# Side-chain replacements in a nanobody against a Streptomyces antibiotic biosynthesis monooxygenase

Target, antibiotic biosynthesis monooxygenase from Streptomyces (possibly a single domain): MEFIQIIDYETTQPEAVQALGERFRKEQEGVPGGPSRVMWLHDRDNPDRYVTLLEFPSYEEAMANSGRPEVQEFAARMTELCSREPVFSNCDLRERMER

Starting nanobody (both chains are numbered sequentially): QVQLQESGGGLVQPGGSLRLSCAASGSSFIIGAMGWYRQVPGKERELVATILITGTANFADSARGRFTISRGNAKNTVYLQMNNLKPEDTAVYYCWSIPESNPWRGTWGQGTQVTVSS

Backbone model:
């Protein structure tokens, strides 16, 4: 079952977050695994709040991805840039509708 | 806050076997993945094996076929069975884990020494 990981965080350093994310994505080019889709969202009503949506083919692939050492290093750097502990929502995709 | 305690290391002859254990404590969260890394002095830690709460395991090439990994999820314990040990398997072996509810908060054990020597 397709799996959606939602990462809800706050940062006062969004440029540093963007740069870190871009560097990580370049380092992961050609590496198997990882999310099939990533969306980075900025909350219009709470200026420091950002949300990252990660799509994976399964919960198992998402957990295996998180267990990679380079992903754990990226996560540590991201956590340092957050002004609070990130909140994770781990969701099974129940329905997708497109118009 | 998850704390990890390894055991089972020691000195063994080439061709021998050891079983490493790691127990997680202090956790109120489901541990989504556990596993083992190893480190030779002067080198970076390298992956040995991982196991998900679903039972899915993954191995580094150097361990595949010689090592097995298993997990007692109710006890938050992971085991690494190492067979046909070689001198190049000599290292400090570290347990690690990540919680399901915040996979960015991986934790490490203190390490257990494995020495393979005549």
């Amino acid at each position: 079952m397709e799996f959606i990981q939602i990462i809800d965080y706050e940062t006062t350093q969004p440029e540093a977050v963007q740069a870190l994310g871009e560097r990580f994505r370049k380092e992961q080019e050609g590496v198997p695994g990882g999310p099939s889709r990533v969306m980075w969202l900025h909350d219009r009503d709470n200026p420091d709040r950002y949300v990252t949506l990660l799509e994976f083919p399964s919960y198992e692939e998402a957990m295996a991805n998180s267990g990679r050492p380079e992903v754990q290093e990226f996560a540590a750097r991201m956590t340092e840039l957050c002004s609070r502990e990130p909140v994770f929502s781990n969701c099974d995709l129940r329905e997708r509708m497109e118009r | 806050q998850v704390q990890l305690q390894e055991s089972g290391g020691g000195l063994v002859q080439p061709g021998g076997s050891l079983r490493l254990s790691c127990a997680a404590s202090g956790s109120s969260f489901i541990i989504g993945a556990m596993g083992w890394y190893r480190q030779v002095p002067g080198k970076e830690r390298e992956l040995v094996a991982t196991i998900l709460i679903t039972g899915t395991a993954n191995f580094a090439d150097s361990a595949r076929g010689r090592f097995t990994i298993s997990r007692g999820n109710a006890k938050n314990t992971v085991y690494l069975q190492m067979n046909n040990l070689k001198p190049e398997d000599t290292a400090v072996y570290y347990c690690w884990s990540i919680p399901e509810s915040n996979p960015w908060r991986g934790t490490w054990g203190q390490g257990t020494q494995v020495t393979v020597s005549s």

All structures and outcomes below were computed, and none was tested by experiment.

## Step 1: A33L and P103D

Together, A33L and P103D greatly diminished predicted affinity relative to the starting design, the first baseline. Binder Ala33, in CDR1, had grazed target Met63. Pro103, in CDR3, had rested against target Phe88 and formed a backbone hydrogen bond to Gln72. The variant could not be placed reliably, and this step alone could not apportion the loss.

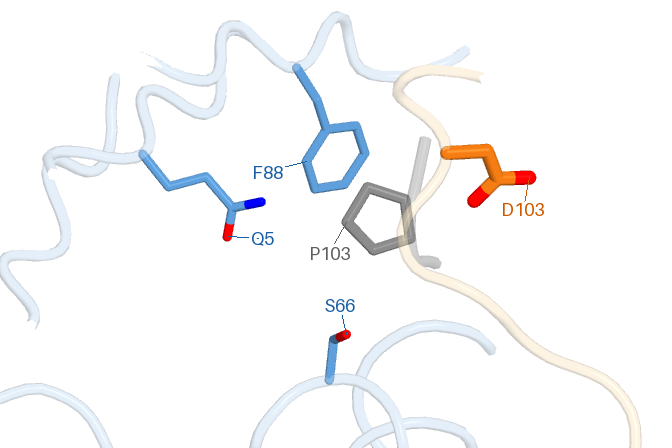
P103D near target Gln5, Ser66 and Phe88, with the old side chain gray, the new one orange and target residues blue. Here and below, any dashes link polar atoms that lie close in one sampled model; the description keeps to bonds found in a majority of the models.

## Step 2: G32M

The computed reading of G32M was a probable loss in affinity. Binder Gly32, in CDR1, had only brushed target Tyr59 and Met63, and methionine left the binding geometry uncertain. A long side chain may not have fitted there.

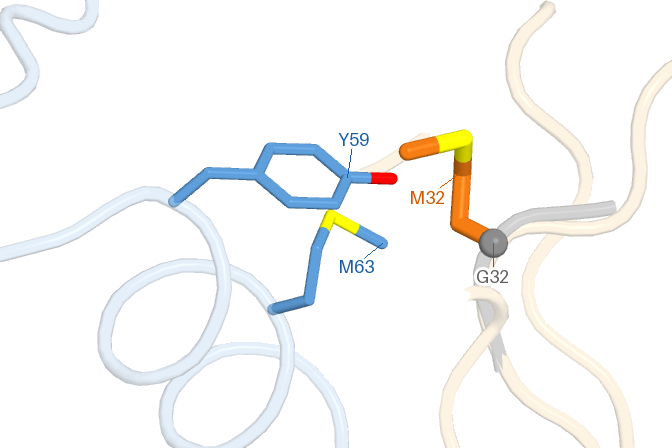
G32M laid onto the earlier pose, beside target Tyr59 and Met63.

## Step 3: A33T

A33T essentially left predicted binding as it was. Binder Thr33 skimmed target Met63 just as alanine had, so its added methyl and hydroxyl apparently found little to engage. The baseline kept alanine.

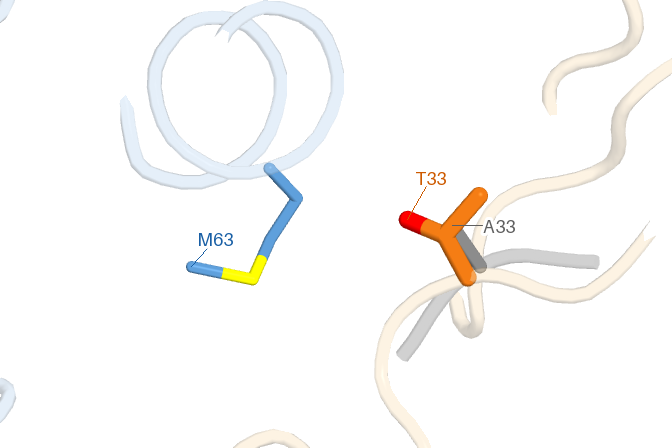
A33T beside target Met63.

## Step 4: S101I

S101I amounted to a downgrade in modelled binding. Binder Ser101, in CDR3, had lain at the fringe of target strand residues Phe88 and Asn90. Isoleucine gave no dependable complex, perhaps because its branched bulk disturbed the loop.

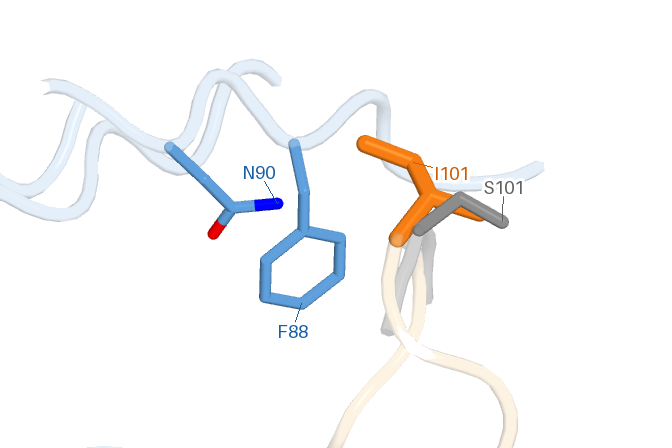
S101I laid onto the earlier pose, near target Phe88 and Asn90.

## Step 5: P103D

With P103D alone, predicted affinity fell below the baseline, and the binding mode was unresolved. Aspartate probably loosened a loop that proline had restrained, while bringing charge toward the ring of target Phe88. The loss was smaller than in step 1, suggesting that binder Leu33 had added a penalty there.

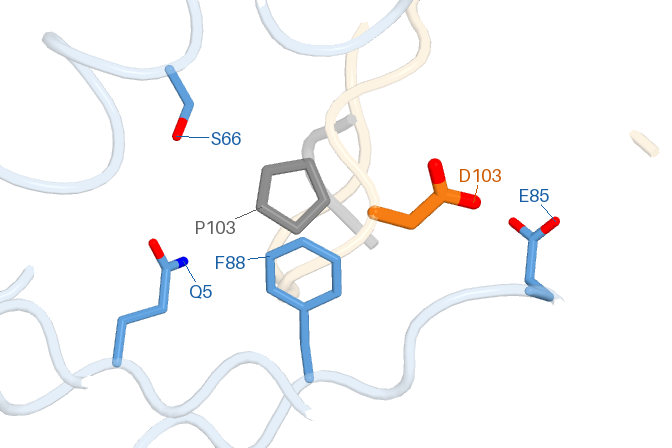
P103D laid onto the earlier pose, among target Gln5, Ser66, Glu85 and Phe88.

## Step 6: I98P

The model's verdict on I98P was a likely loss in affinity. Binder Ile98, in CDR3, had nestled against target helix residues Met63 and Ser66. No trustworthy arrangement emerged with proline, which has less reach, lacks a backbone NH and may have distorted the base of the loop.

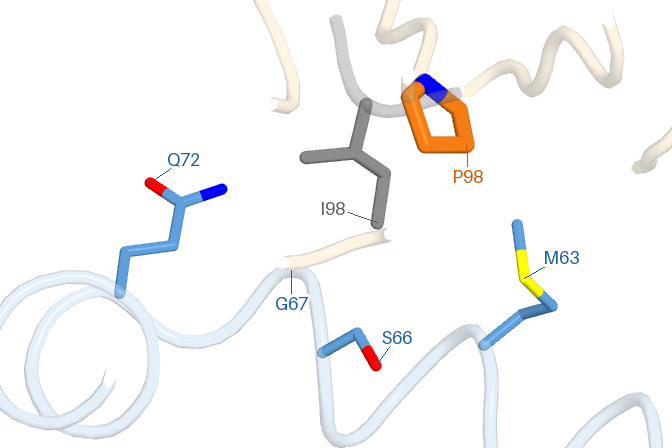
I98P near target Met63, Ser66, Gly67 and Gln72.

## Step 7: G32I and I98W

The net effect of G32I and I98W was to reduce predicted binding, and the variant's placement was doubtful. Both replacements added bulk where the binder had approached target Met63. Crowding was plausible, but neither could be singled out.

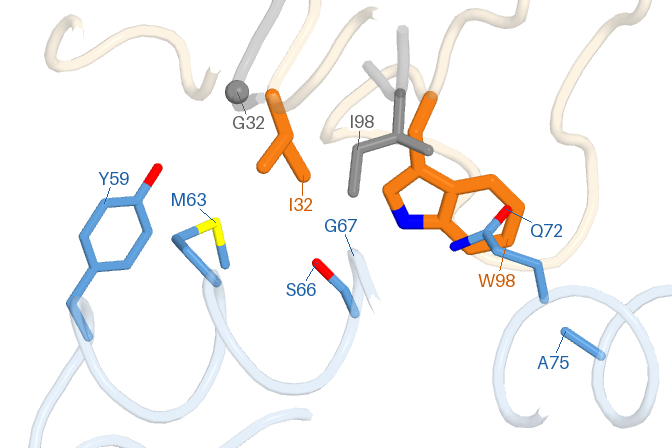
G32I and I98W near target Tyr59, Met63, Ser66 and Gln72.

## Step 8: G106Q

G106Q counted as a large upgrade to predicted binding. Binder Gly106, in CDR3, had made a backbone hydrogen bond to target Gln72, whereas glutamine lay against that residue, presumably covering surface that glycine could not. Elsewhere, binder Thr56 gained a hydrogen bond to target Glu60 and binder Pro103 met target Ser66, so a small shift of the whole interface may have contributed. This variant became the baseline.

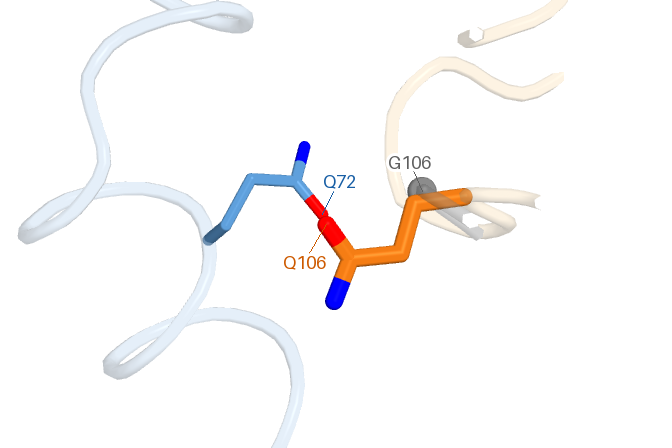
G106Q beside target Gln72.

## Step 9: T56N

Under T56N, predicted affinity stayed about level with the baseline. Binder Thr56, in CDR2, had hydrogen-bonded to target Glu60, which asparagine scarcely reached. That bond therefore seemed to be worth little, and the replacement was not carried forward.

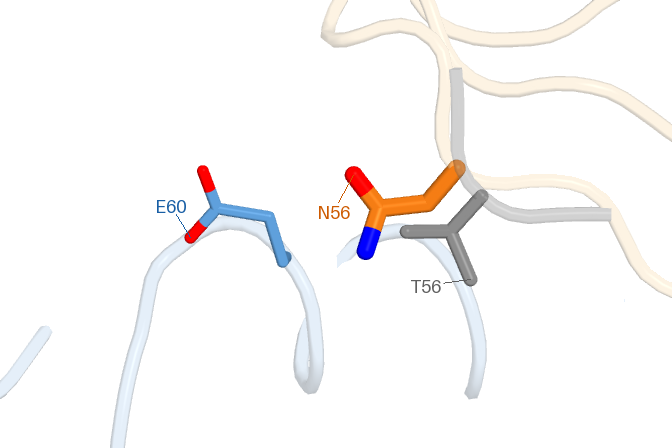
T56N beside target Glu60.

## Step 10: I98N

I98N was read as a probable large loss in affinity. Binder Ile98 had leaned on target Ser66 in this baseline, and asparagine yielded no credible complex. Taken with the proline and tryptophan variants, this suggested that the site suited isoleucine's particular size and nonpolar shape.

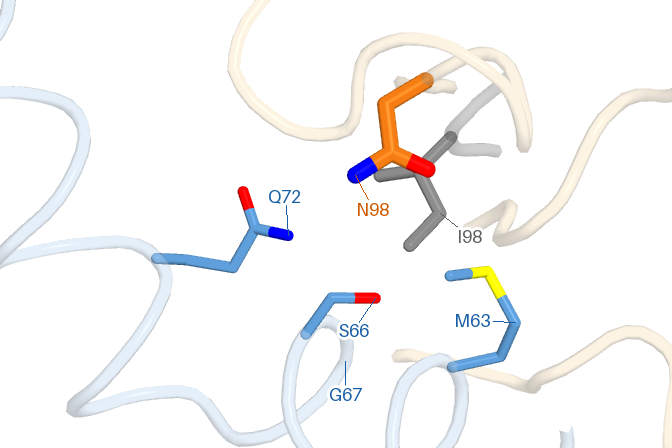
I98N near target Met63, Ser66, Gly67 and Gln72.

## Step 11: P99V and E100T

What P99V and E100T did together was sharply reduce modelled binding. In CDR3, Pro99 had held no lasting target contact, but Glu100 had lain along target Tyr59, hydrogen-bonded to it and made a backbone hydrogen bond to target Asn90. The variant's orientation was uncertain. Threonine's shorter reach, the loss of proline's rigidity, or both could have been responsible.

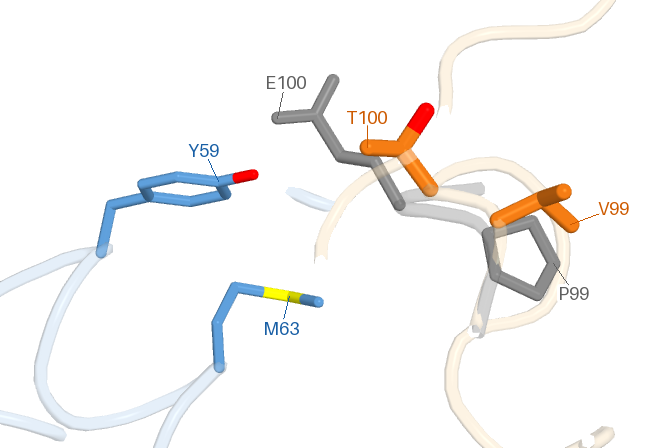
P99V and E100T laid onto the earlier pose, near target Tyr59 and Met63.

## Step 12: T54S and T56R

The pair T54S and T56R represented an upgrade to predicted binding. In CDR2, Ser54 hydrogen-bonded to target Glu60, which Thr54 had only grazed. Arg56 exchanged threonine's hydrogen bond for close contact with Glu60 and salt bridges to both Glu60 and Glu61, although binder Ile53 lost contact with target Tyr59.

A hydroxyl donor and a long cation plausibly complemented this acidic stretch of helix, but their shares were not separated. Both entered the baseline.

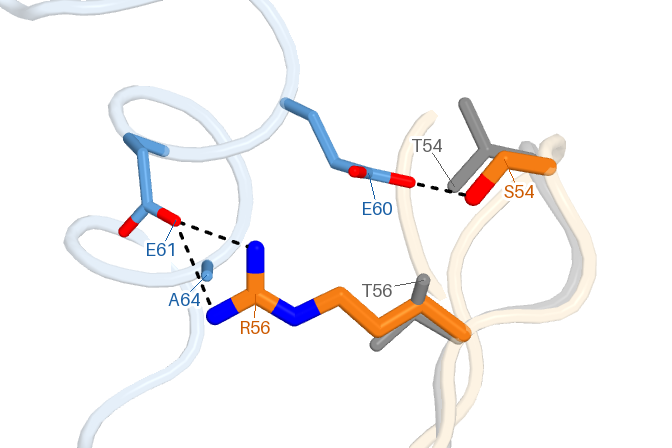
T54S and T56R near target Glu60, Glu61 and Ala64.

## Step 13: G32P and R56K

With G32P and R56K, predicted affinity dropped far below the baseline. Binder Pro32 pressed against target Tyr59 and Met63, which glycine had only brushed, and binder Gln106 gained a hydrogen bond to target Gln72. However, Lys56 kept none of arginine's contacts, binder Leu52 left target Glu60 and Met63, and framework Tyr37 left target Pro69.

Proline may have displaced the neighbouring loop, or lysine may have been unable to bridge two carboxylates as a guanidinium group can.

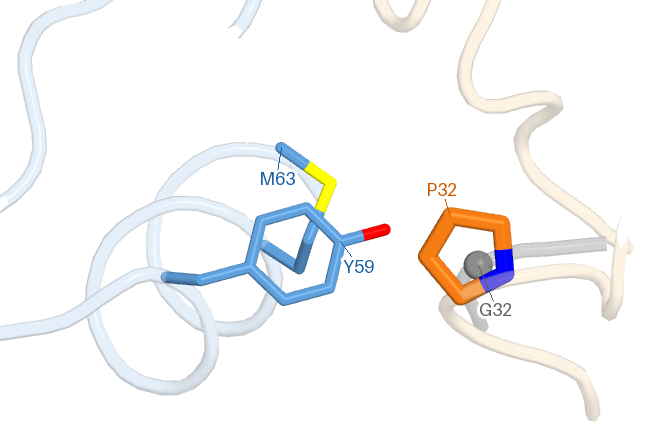
G32P beside target Tyr59 and Met63.

## Step 14: R56P and R105M

The computed assessment of R56P and R105M was a likely steep loss in affinity. Binder Pro56 lost the salt bridges to target Glu60 and Glu61, and Ser54 lost its hydrogen bond to Glu60. In CDR3, Met105 merely skirted target Glu85, with which arginine had paired. Removing charge partners from two acidic sites offered a reasonable explanation, though neither replacement was isolated.

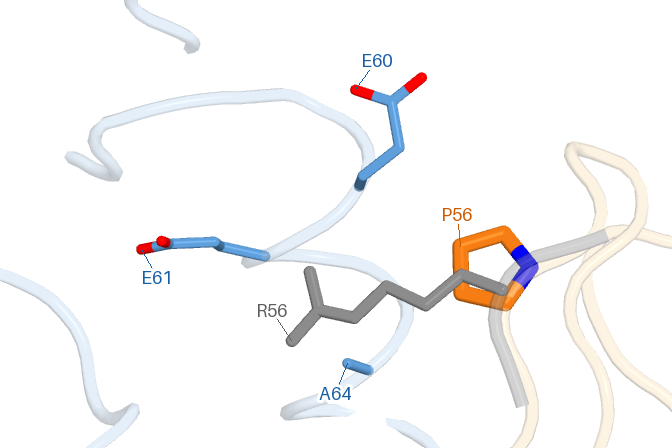
R56P near target Glu60, Glu61 and Ala64.

## Step 15: A33V

The effect of A33V was to boost predicted binding. Binder Val33 fitted against target Met63 and Gly67, where alanine had only grazed Met63. Binder Trp96 gained contact with target Gln72, while binder Tyr37 and Ile98 parted from target Pro69 and Met63, respectively.

Similarly shaped threonine had been neutral on an earlier baseline, and larger leucine had appeared costly, so the site seemed to favor a compact, wholly nonpolar group. Val33 joined the baseline.

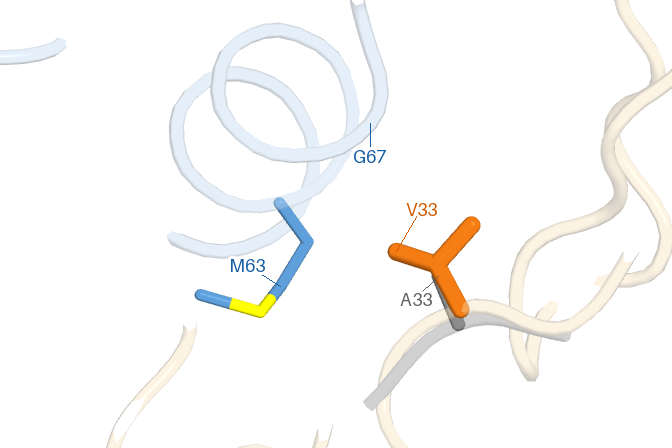
A33V beside target Met63 and Gly67.

## Step 16: P103Y

P103Y stood as a severe downgrade to modelled binding. Binder Tyr103 retained proline's contacts with target Ser66 and Phe88 and the backbone bond to Gln72, lost Met63, and added Gln5, Val71 and Ala75. Binder Trp104 reached target Cys82, while binder Gln106 slipped off Gln72.

The broader contacts did not account for so large a loss. Since aspartate had also fared poorly, proline's restraint of the loop may have been what mattered.

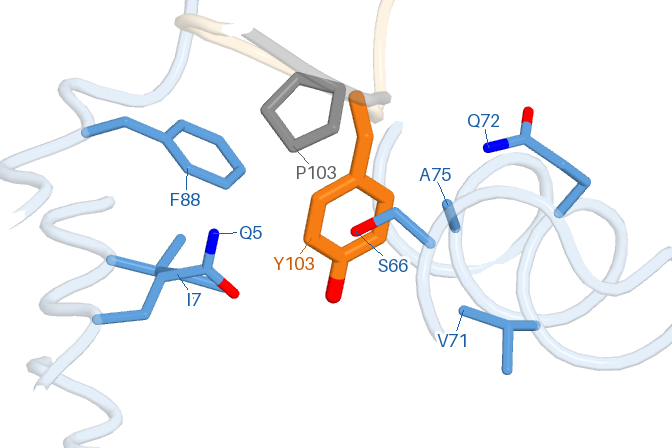
P103Y among target Gln5, Ser66, Val71, Gln72, Ala75 and Phe88.

## Step 17: L52G and R56N

After L52G and R56N, predicted affinity was lower than the baseline's. In CDR2, Leu52 had covered target Glu60, Met63 and Ala64, and glycine held none of them. Binder Asn56 and Ser54 lay against Glu60, but arginine's salt bridges were gone. Lost nonpolar surface and lost charge pairing could each have contributed.

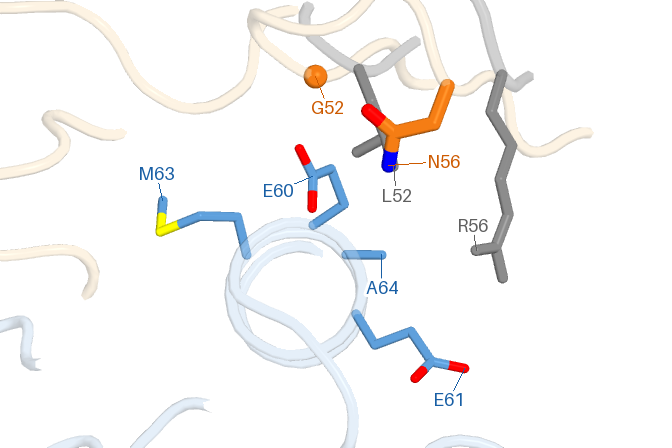
L52G and R56N near target Glu60, Glu61, Met63 and Ala64.

## Step 18: G32A

The model's reading of G32A was a probable gain in affinity. Binder Ala32 settled against target Met63, which glycine had scarcely reached, while binder Leu52 gave up its contact there. A methyl group apparently filled a small gap, whereas methionine, and isoleucine and proline in paired replacements, had accompanied losses. Ala32 was carried forward.

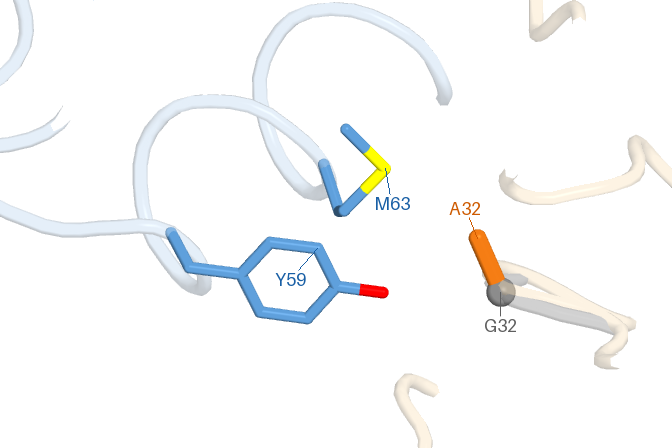
G32A beside target Tyr59 and Met63.

## The resulting design

The best design overall combined G32A, A33V, T54S, T56R and G106Q. Its predicted binding was far better than at the start, and its interface was modelled with confidence.

Its sequence was: QVQLQESGGGLVQPGGSLRLSCAASGSSFIIAVMGWYRQVPGKERELVATILISGRANFADSARGRFTISRGNAKNTVYLQMNNLKPEDTAVYYCWSIPESNPWRQTWGQGTQVTVSS

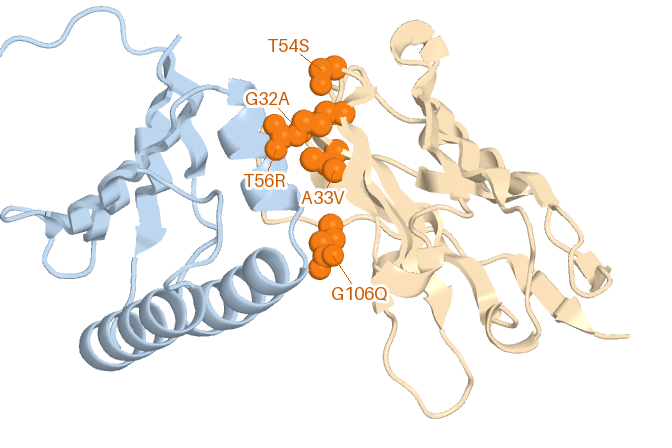
The whole final complex, with the target pale blue, the binder pale orange and side chains that differ from the start as orange spheres.

## What the predictions favored

Along the target helix bearing Met63, Ser66 and Gly67, the predictions favored closely sized nonpolar binder residues: Ala32, Val33 and Ile98. At the acidic Glu60 and Glu61, they favored a hydroxyl at binder position 54 together with arginine at 56, with Leu52 covering Glu60 and Ala64. Glutamine at binder position 106, against target Gln72, gave the largest single predicted gain.

CDR3 carried much of the remaining interface. Its Glu100 bonded to target Tyr59 and Asn90, Asn102 and Arg105 engaged target Glu85, and Pro103 met target Phe88 and Gln72. Binder Trp104 lay among target Ile7, Ala75, Met78, Pro86 and Phe88, binder Trp96 against target Gly67 and Gln72, and framework Leu47 against target Pro69. These three and Asn102 were never varied, so their importance was inferred from contacts alone.

The predictions disfavored bulk at binder positions 32 and 101, proline or asparagine at 98, and aspartate or tyrosine at 103. Every paired replacement that removed Arg56, Arg105, Leu52 or Glu100 also lowered predicted binding. Additional contacts did not by themselves signal a better design.